# Fitting a minibinder to an acidic patch on a barstar-like protein

How do you cover a surface rich in carboxylates? Aspartates are comfortable in water, and a protein that buries them must replace the hydrogen bonds they lose. Our site sets them among aromatic rings and small residues, on a barstar (barnase inhibitor) domain-containing protein from Streptomyces.

Here is the target: MPGDSLAALLAGTTPPGLYRWTPPTPAELAGLPGRAARAGRHAAVLDAAGVTGKAAFLARCAAALGLPAWFGHNWDALHDCLTDLSWWEAPRGRLIAVAGWPGLCRRDPGTAAGAAGVFEDAVAHWHGRPGPLTVLLTADPPAHEPRGEGEGGRGQDPGDPT

And here is our starting design, a helical minibinder of 73 residues: SRLFFRMRRLKYRIREGASYEESLEEYRELLREFRENPVDDPDELDQILYNIRRIPQLLEEAREEERRGRRRR

The two are predicted to dock like this:
């Protein structure tokens, strides 16, 4: 999504919900927690890159979201945590950016479907409540040079072995 | 399953302020149903066992909240 779309979410102009998001750059994604905090919100980046399997996904959730010790590492326990989030200081609301989402869908569609269902239910739980939840199903930033930039794609970037 | 879904709903009602005594009675009914109706699916069983651990914690919180409310009144 363009940066204007994230600005609208953080300003409260765009309602809380479950959205798809493509950060324009890796820095936009990495900067989300700090930017949200300046807006009186709490944001976490849940990195699903390379994840395969429900257990691995839930372990990433536990680490990225600071889930409490009673987290049971199953979908129902995740739903309980996402409908609580009292360990976050988020007076104006909460965001979770799930990075690497399209890759997870390709590698493990069953896990992605379970997670999406929990995210949908959690977002709905917060509707009309203080500190609502938004979940951003986040694509990787563009890996290729923008149009018109590296016209000399003749290996000027040593990190790009094509 | 209906049992797993009913346990989830009970957790919600407790967190929303449902009566401690009514919630405790419903939990006991769900426990009886679990004992009488074996669950075959391992993922469903794992979630039920999690709820058997989690619901008593929520009930204790609800009891303490009602006790504090009676003191304030």
């Amino acid at each position: 999504m363009p940066g204007d779309s994230l600005a609208a979410l953080l300003a409260g102009t765009t309602p809380p919900g479950l959205y798809r998001w493509t950060p324009p750059t890796p820095a936009e994604l990495a900067g989300l927690p700090g930017r949200a905090a300046r807006a009186g919100r709490h944001a976490a980046v849940l990195d699903a890159a390379g994840v395969t399997g429900k257990a691995a996904f839930l372990a990433r959730c536990a680490a990225a979201l600071g889930l409490p010790a009673w987290f049971g590492h199953n979908w129902d326990a995740l739903h309980d945590c996402l409908t609580d989030l009292s360990w976050w200081e988020a007076p104006r609301g909460r965001l979770i950016a799930v990075a690497g989402w399209p890759g997870l869908c390709r590698r493990d569609p069953g896990t992605a479907a379970g997670a999406a269902g929990v995210f949908e239910d959690a977002v709905a739980h917060w509707h009309g409540r203080p500190g609502p939840l938004t979940v951003l199903l986040t694509a990787d930033p563009p890996a290729h040079e923008p149009r018109g930039e590296g016209e000399g794609g003749r290996g000027q970037d040593p990190g790009d072995p094509t | 399953s209906r049992l797993f879904f009913r346990m989830r709903r009970l957790k919600y009602r407790i967190r929303e302020g449902a009566s401690y005594e009514e919630s405790l009675e419903e939990y006991r009914e769900l426990l009886r149903e679990f004992r009488e109706n074996p669950v075959d699916d391992p993922d469903e069983l794992d979630q039920i066992l999690y709820n058997i651990r989690r619901i008593p914690q929520l009930l204790e919180e609800a009891r303490e909240e009602e006790r504090r409310g009676r003191r304030r009144r």

Every structure and every verdict on binding here comes from computation, not experiment.

At the start, the binder's first helix sets F4, R8 and K11 against target D76, with R15 reaching target T83. Its third helix brings D46 and Q47 to target N74, N51 to target D76, and Y50 and R54 to target W70. All substitutions are in the binder. Each trial modifies the best design so far, which we call the template, and is judged against it.

## Trial 1: E16->D, Q47->W

With E16->D and Q47->W, the design is predicted to bind worse. E16 loses its salt bridge to target R129. Q47 normally rests on target N74 and D76, hydrogen bonding to the latter's backbone, but the tryptophan lies on target A113, G114 and G117 in a different pose. Perhaps the ring is too bulky for the original polar spot. The template stays.

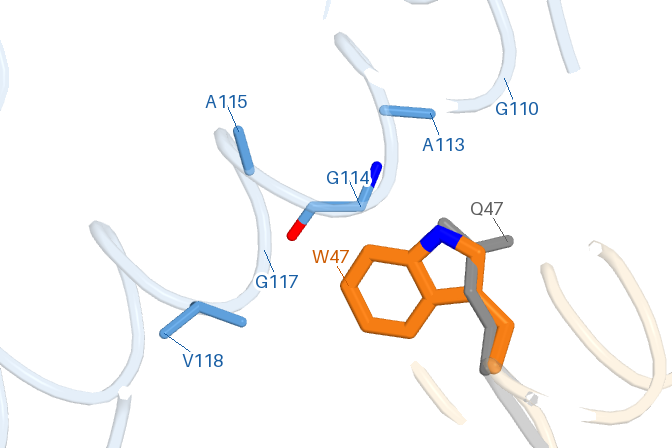
Q47->W near target A113, G114 and G117, with the old binder laid onto the new pose, the old side chain gray, the new orange and target residues blue. The close-ups each come from a single predicted structure, whose polar contacts are dashed; only those that persist from model to model count as bonds in the text.

## Trial 2: F4->L, D46->S, Y50->K

F4->L, D46->S and Y50->K make binding far less likely, by the model, which cannot place the variant reliably. In the template, F4 touches target D76 and D46 hydrogen bonds to target N74. Y50 spans target W70, G72, A77 and D80, a broad footprint that a flexible lysine probably cannot fill.

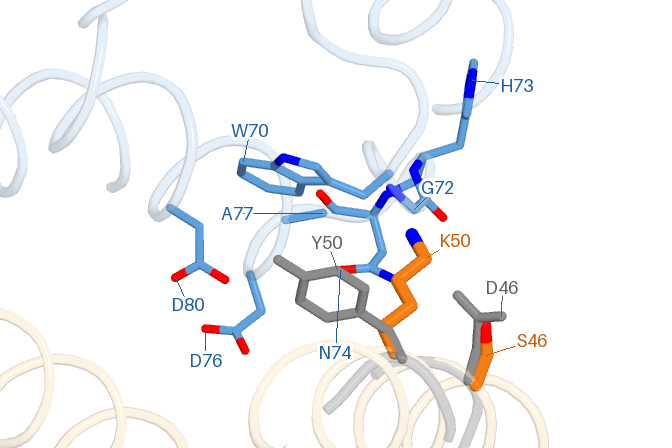
Y50->K and D46->S, laid onto the earlier pose, near target W70, N74 and D80.

## Trial 3: F4->Y, Q47->R, R53->N

Next come F4->Y, Q47->R and R53->N, and predicted binding is far worse, with no dependable pose. R53 only grazes the target, so suspicion falls on the two enlarged side chains beside target D76. Even on an acidic surface, an arginine needs room.

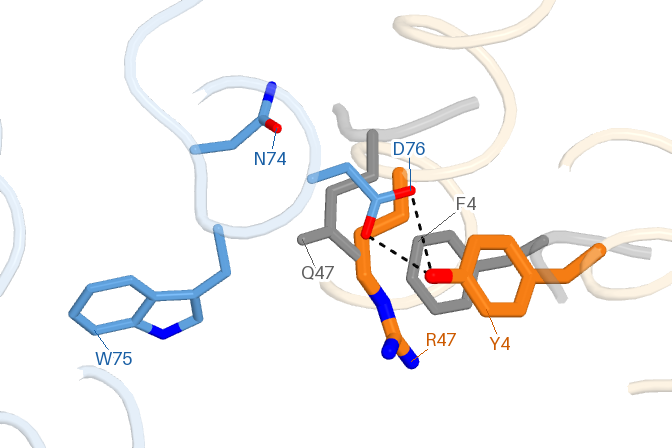
Q47->R and F4->Y beside target N74, W75 and D76.

## Trial 4: R8->S, D43->E, Y50->F

The combination R8->S, D43->E and Y50->F is also far less likely to bind, by the model, and its placement is uncertain. Serine cannot reproduce R8's salt bridges to target D76 and D121. Phenylalanine keeps the ring but lacks the hydroxyl for Y50's hydrogen bond to target D80. Either loss could matter, while D43 is peripheral.

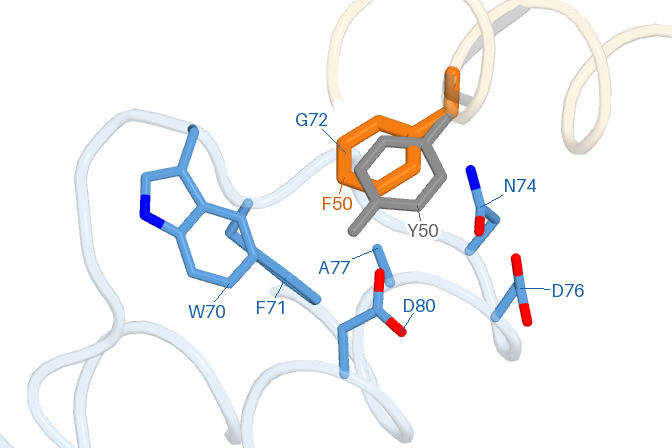
Y50->F, laid onto the earlier pose, near target W70, A77 and D80.

## Trial 5: F4->R, Q47->N, N51->R

With F4->R, Q47->N and N51->R, the design is predicted to bind far better. R4 forms a salt bridge with target D76, where phenylalanine only packed. R51 trades a hydrogen bond to that aspartate for packing against it and a salt bridge to target D80. N47 keeps the glutamine's contacts.

There are losses too: binder K11 lets go of target D76, and binder Y50 of target G72. Pairing carboxylates with arginines plausibly outweighs them, though we cannot divide the credit. This is our new template.

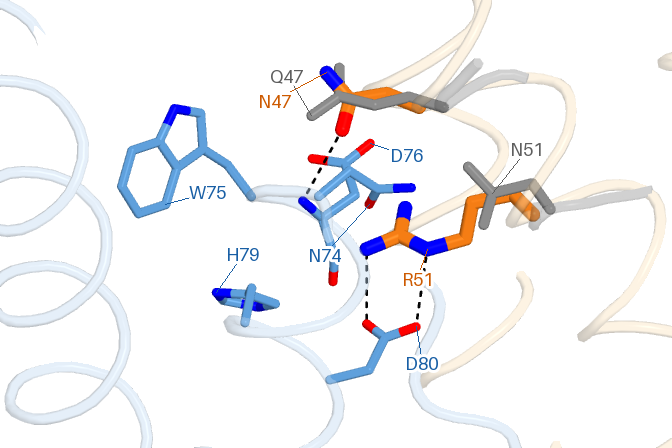
Q47->N and N51->R facing target N74, D76 and D80.

## Trial 6: M7->F, R51->N

Now take M7->F with R51->N: binding becomes far less likely, by the model, and no convincing pose emerges. M7 has no steady contact, whereas the shorter, neutral asparagine gives up R51's salt bridge to target D80. That is the simpler explanation, but the added ring may contribute.

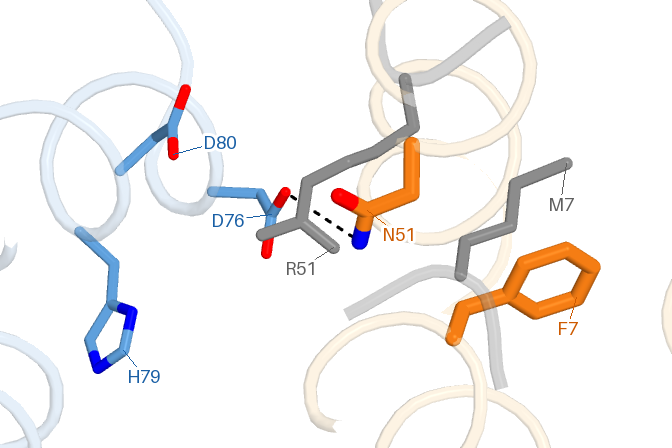
R51->N and M7->F near target D76, H79 and D80.

## Trial 7: Y12->D, R28->E

Y12->D and R28->E give a design that is predicted to bind better. Y12's hydrogen bonds to target H79 and H125 disappear, as does binder R15's bond to the backbone of target T83. Neither new residue steadily touches the target, so contacts do not explain the gain. Both substitutions enter the template.

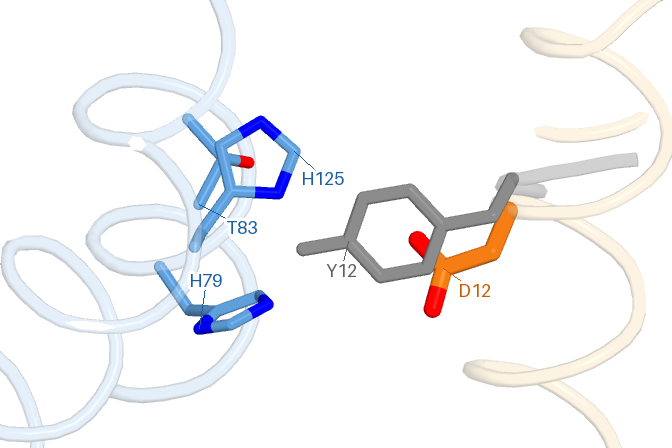
Y12->D near target H79, T83 and H125.

## Trial 8: K11->L, R32->E, L49->I

After K11->L, R32->E and L49->I, the design is about as likely to bind as before, by the model. Leucine keeps the lysine's packing on target D80 without its salt bridge, and the other two positions make no lasting contact. That bridge seems dispensable, perhaps because binder R51 also pairs with this aspartate. We keep the existing template.

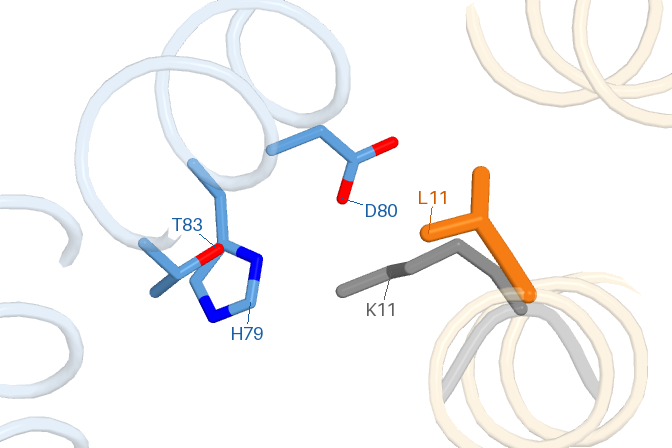
K11->L beside target H79, D80 and T83.

## Trial 9: R4->Y, R8->Q, R51->Y

R4->Y, R8->Q and R51->Y leave predicted binding far worse and the pose unresolved. These arginines together form salt bridges with target D76, D80 and D121. Their replacements can donate hydrogen bonds but carry no charge, which probably leaves the aspartates poorly compensated.

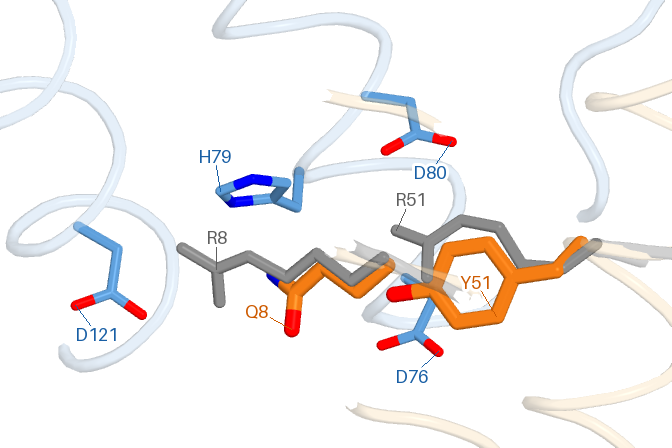
R8->Q and R51->Y, laid onto the earlier pose, near target D76, D80 and D121.

## Trial 10: F34->L, D40->E

By the model, F34->L with D40->E is far less likely to bind, and the complex is poorly defined. Neither position, one in the second helix and one in a loop, has a steady target contact. A disturbance of the binder's own fold is possible, but the contacts cannot tell us.

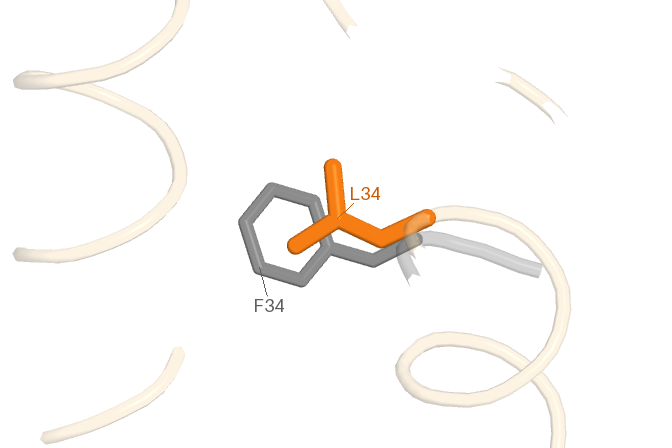
F34->L, laid onto the earlier pose, with no target residue close enough to draw.

## Trial 11: K11->L, E16->T, R68->S

K11->L, now with E16->T and R68->S, is predicted to bind better. Again leucine packs on target D80 without a salt bridge. Positions 16 and 68 have no steady contact before or after. Since the same leucine brings no gain in trial 8, we cannot simply credit it here. All three join the template.

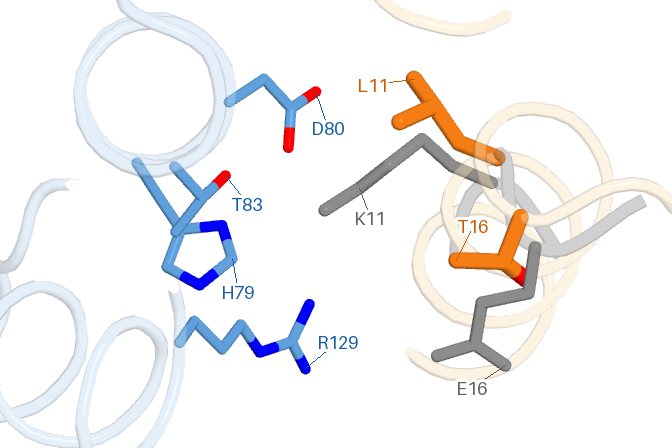
K11->L and E16->T, with target H79, D80, T83 and R129.

## Trial 12: R51->Q, R54->N

With R51->Q and R54->N, predicted binding is far worse. R51's salt bridges to target D76 and D80 vanish, along with R54's packing on target W70. The binder adopts another pose in which neither amide holds the target, suggesting that reach and charge help anchor the third helix.

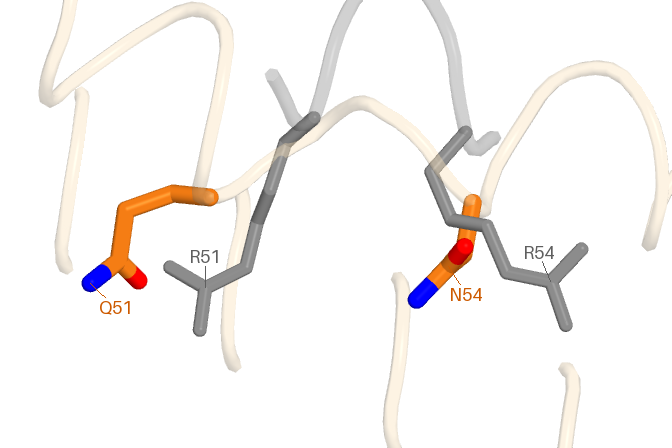
R51->Q and R54->N, with the old binder laid onto the new pose and no target residue close enough to draw.

## Trial 13: R15->T, Y50->M, R53->T

The variant carrying R15->T, Y50->M and R53->T is far less likely to bind, by the model, and has no trustworthy placement. Threonine is probably too short for R15's hydrogen bonds to target T83 and the backbone of target D80. Methionine offers neither Y50's flat ring nor its hydroxyl. R53 has no steady contact to lose.

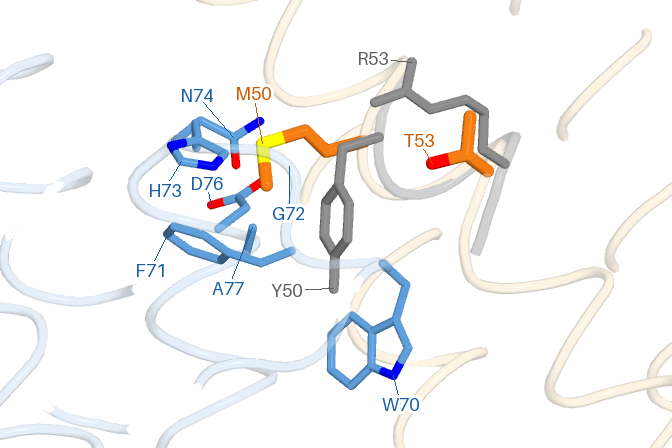
Y50->M and R53->T, laid onto the earlier pose, near target W70, G72 and A77.

## Trial 14: L11->Y, Y50->L, R51->H

L11->Y, Y50->L and R51->H are together predicted to bind far worse, leaving the pose in doubt. All three positions touch target D80. It stands to lose a hydrogen bond from the tyrosine and a salt bridge from the arginine, which a shorter, mostly neutral histidine would struggle to supply.

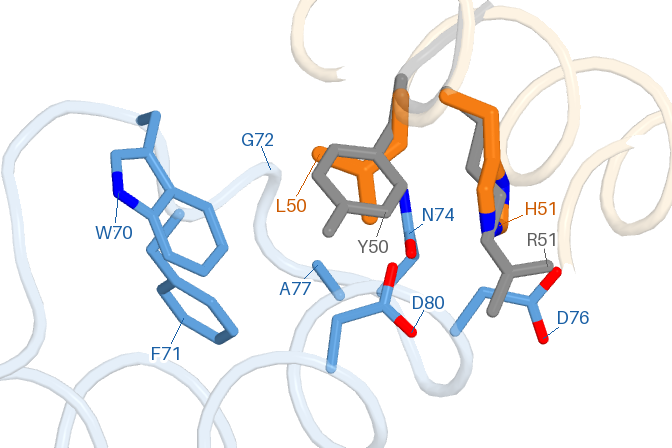
Y50->L and R51->H, laid onto the earlier pose, near target W70, D76 and D80.

## Trial 15: M7->F, L11->K, R51->G

M7->F, L11->K and R51->G make the design far less likely to bind, by the model. Here we can inspect the contacts. K11 regains its salt bridge to target D80, and binder R8 gains bridges to target D76 and D121. But G51 and F7 hold nothing steadily, and binder R15 loses its bond to the target D80 backbone.

Apparently, salt bridges elsewhere do not make up for R51. Glycine may also destabilize the helix.

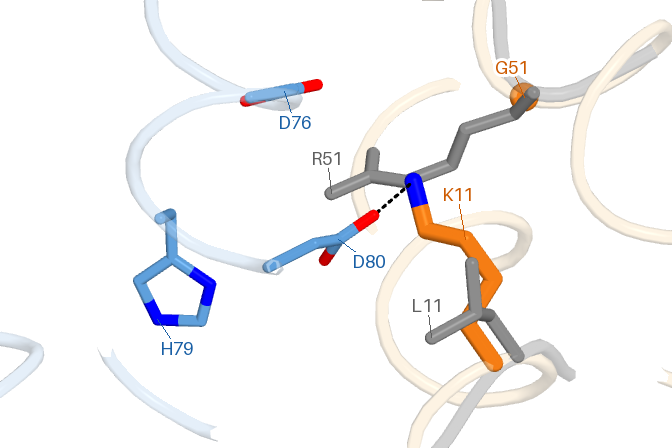
R51->G and L11->K near target D76, H79 and D80.

## Trial 16: R4->N, R15->Y, Q57->F

For R4->N, R15->Y and Q57->F, predicted binding is far worse and no clear arrangement appears. Asparagine cannot keep R4's salt bridge to target D76, and a rigid tyrosine may not reproduce R15's bonds around target T83. Q57 merely brushes target W70, so the first helix is the likelier trouble.

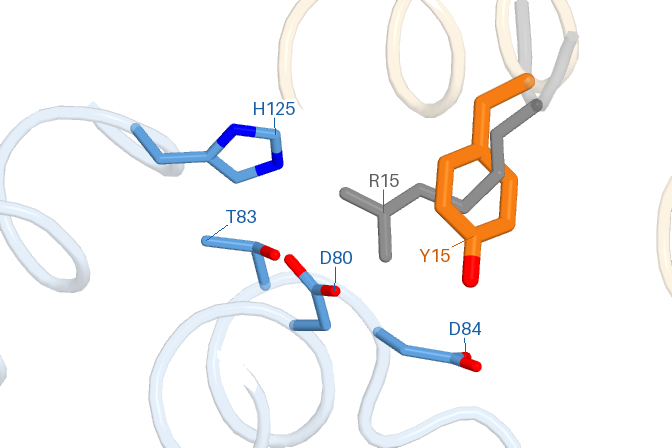
R15->Y, laid onto the earlier pose, near target D80, T83 and D84.

## Trial 17: R4->T, R8->A, Y50->W

With R4->T, R8->A and Y50->W, the model finds binding far less likely. The binder moves: W50 lies on target L18 and R20, while T4 and A8 hardly reach target Y19. The arginines' contacts with target D76 and H79 are gone, so we cannot tell whether tryptophan alone would fit the tyrosine's place.

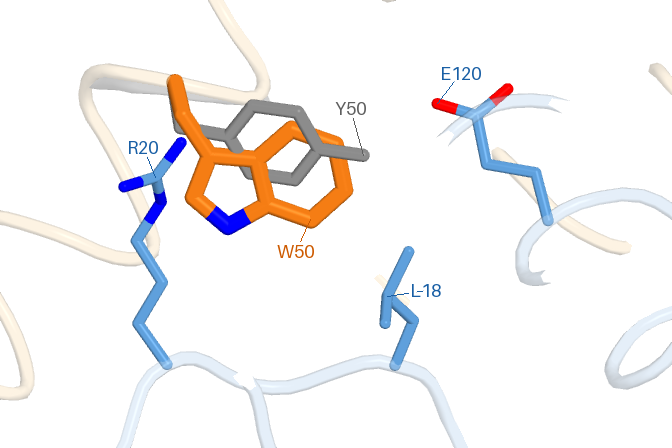
Y50->W near target L18, R20 and E120, with the old binder laid onto the new pose.

## Trial 18: D43->F, R51->Y

The pair D43->F and R51->Y is predicted to bind far worse, without a reliable pose. D43 only skims target K54, while R51 bridges target D76 and D80. Losing that charge is the likelier cause, in keeping with the other replacements of R51.

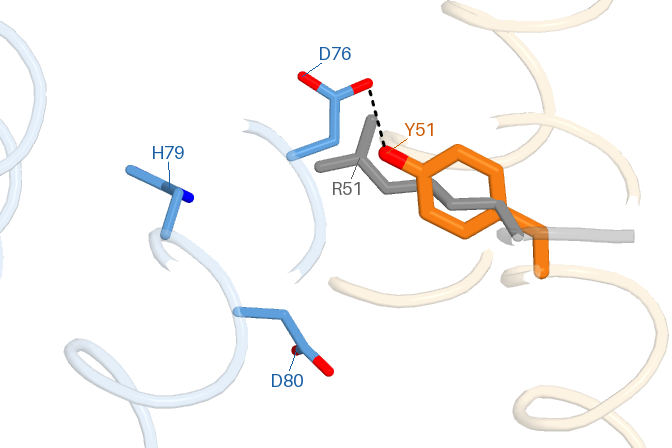
R51->Y facing target D76, H79 and D80.

## What this target wants

The best design is the template from trial 11, which also carries the substitutions from trials 5 and 7. It is predicted to bind far better than the start, with a confidently modelled interface.

Its sequence is: SRLRFRMRRLLDRIRTGASYEESLEEYEELLREFRENPVDDPDELDNILYRIRRIPQLLEEAREEERSGRRRR

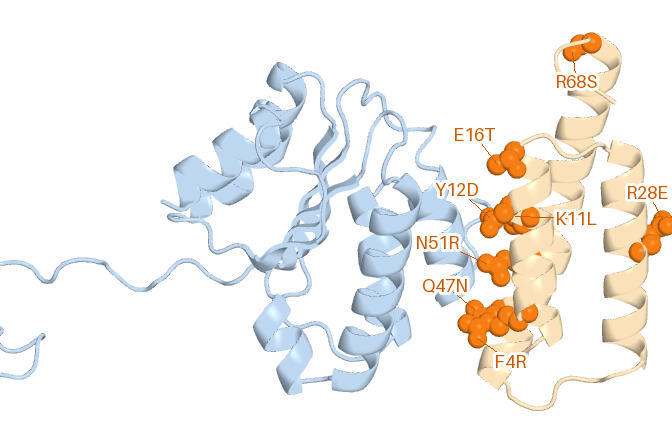
The final complex, with the target pale blue, the binder pale orange and side chains that differ from the start as orange spheres.

The predictions favor long, positive side chains around target D76 and D80. Binder R51 pairs with both, and R4 with the first. Between these aspartates and target W70, they favor tyrosine at binder position 50, combining a ring for packing with a hydrogen bond to target D80.

Around that center, the favored design keeps a modest amide at 47 against the backbone of target D76, and D46 hydrogen bonding to target N74. Binder R15 reaches target T83, R8 rests on target H79, and R54 on target W70. Position 11 can pack without a charge, as leucine does.

The predictions discourage replacing Y50, neutralizing the arginines at 4, 8, 15 and 51, or adding bulk at 47. They also advise care at 34 and 40, away from the interface. Since substitutions always come in groups, the strongest guidance is what recurs: keep Y50 and R51 facing the target's aspartates.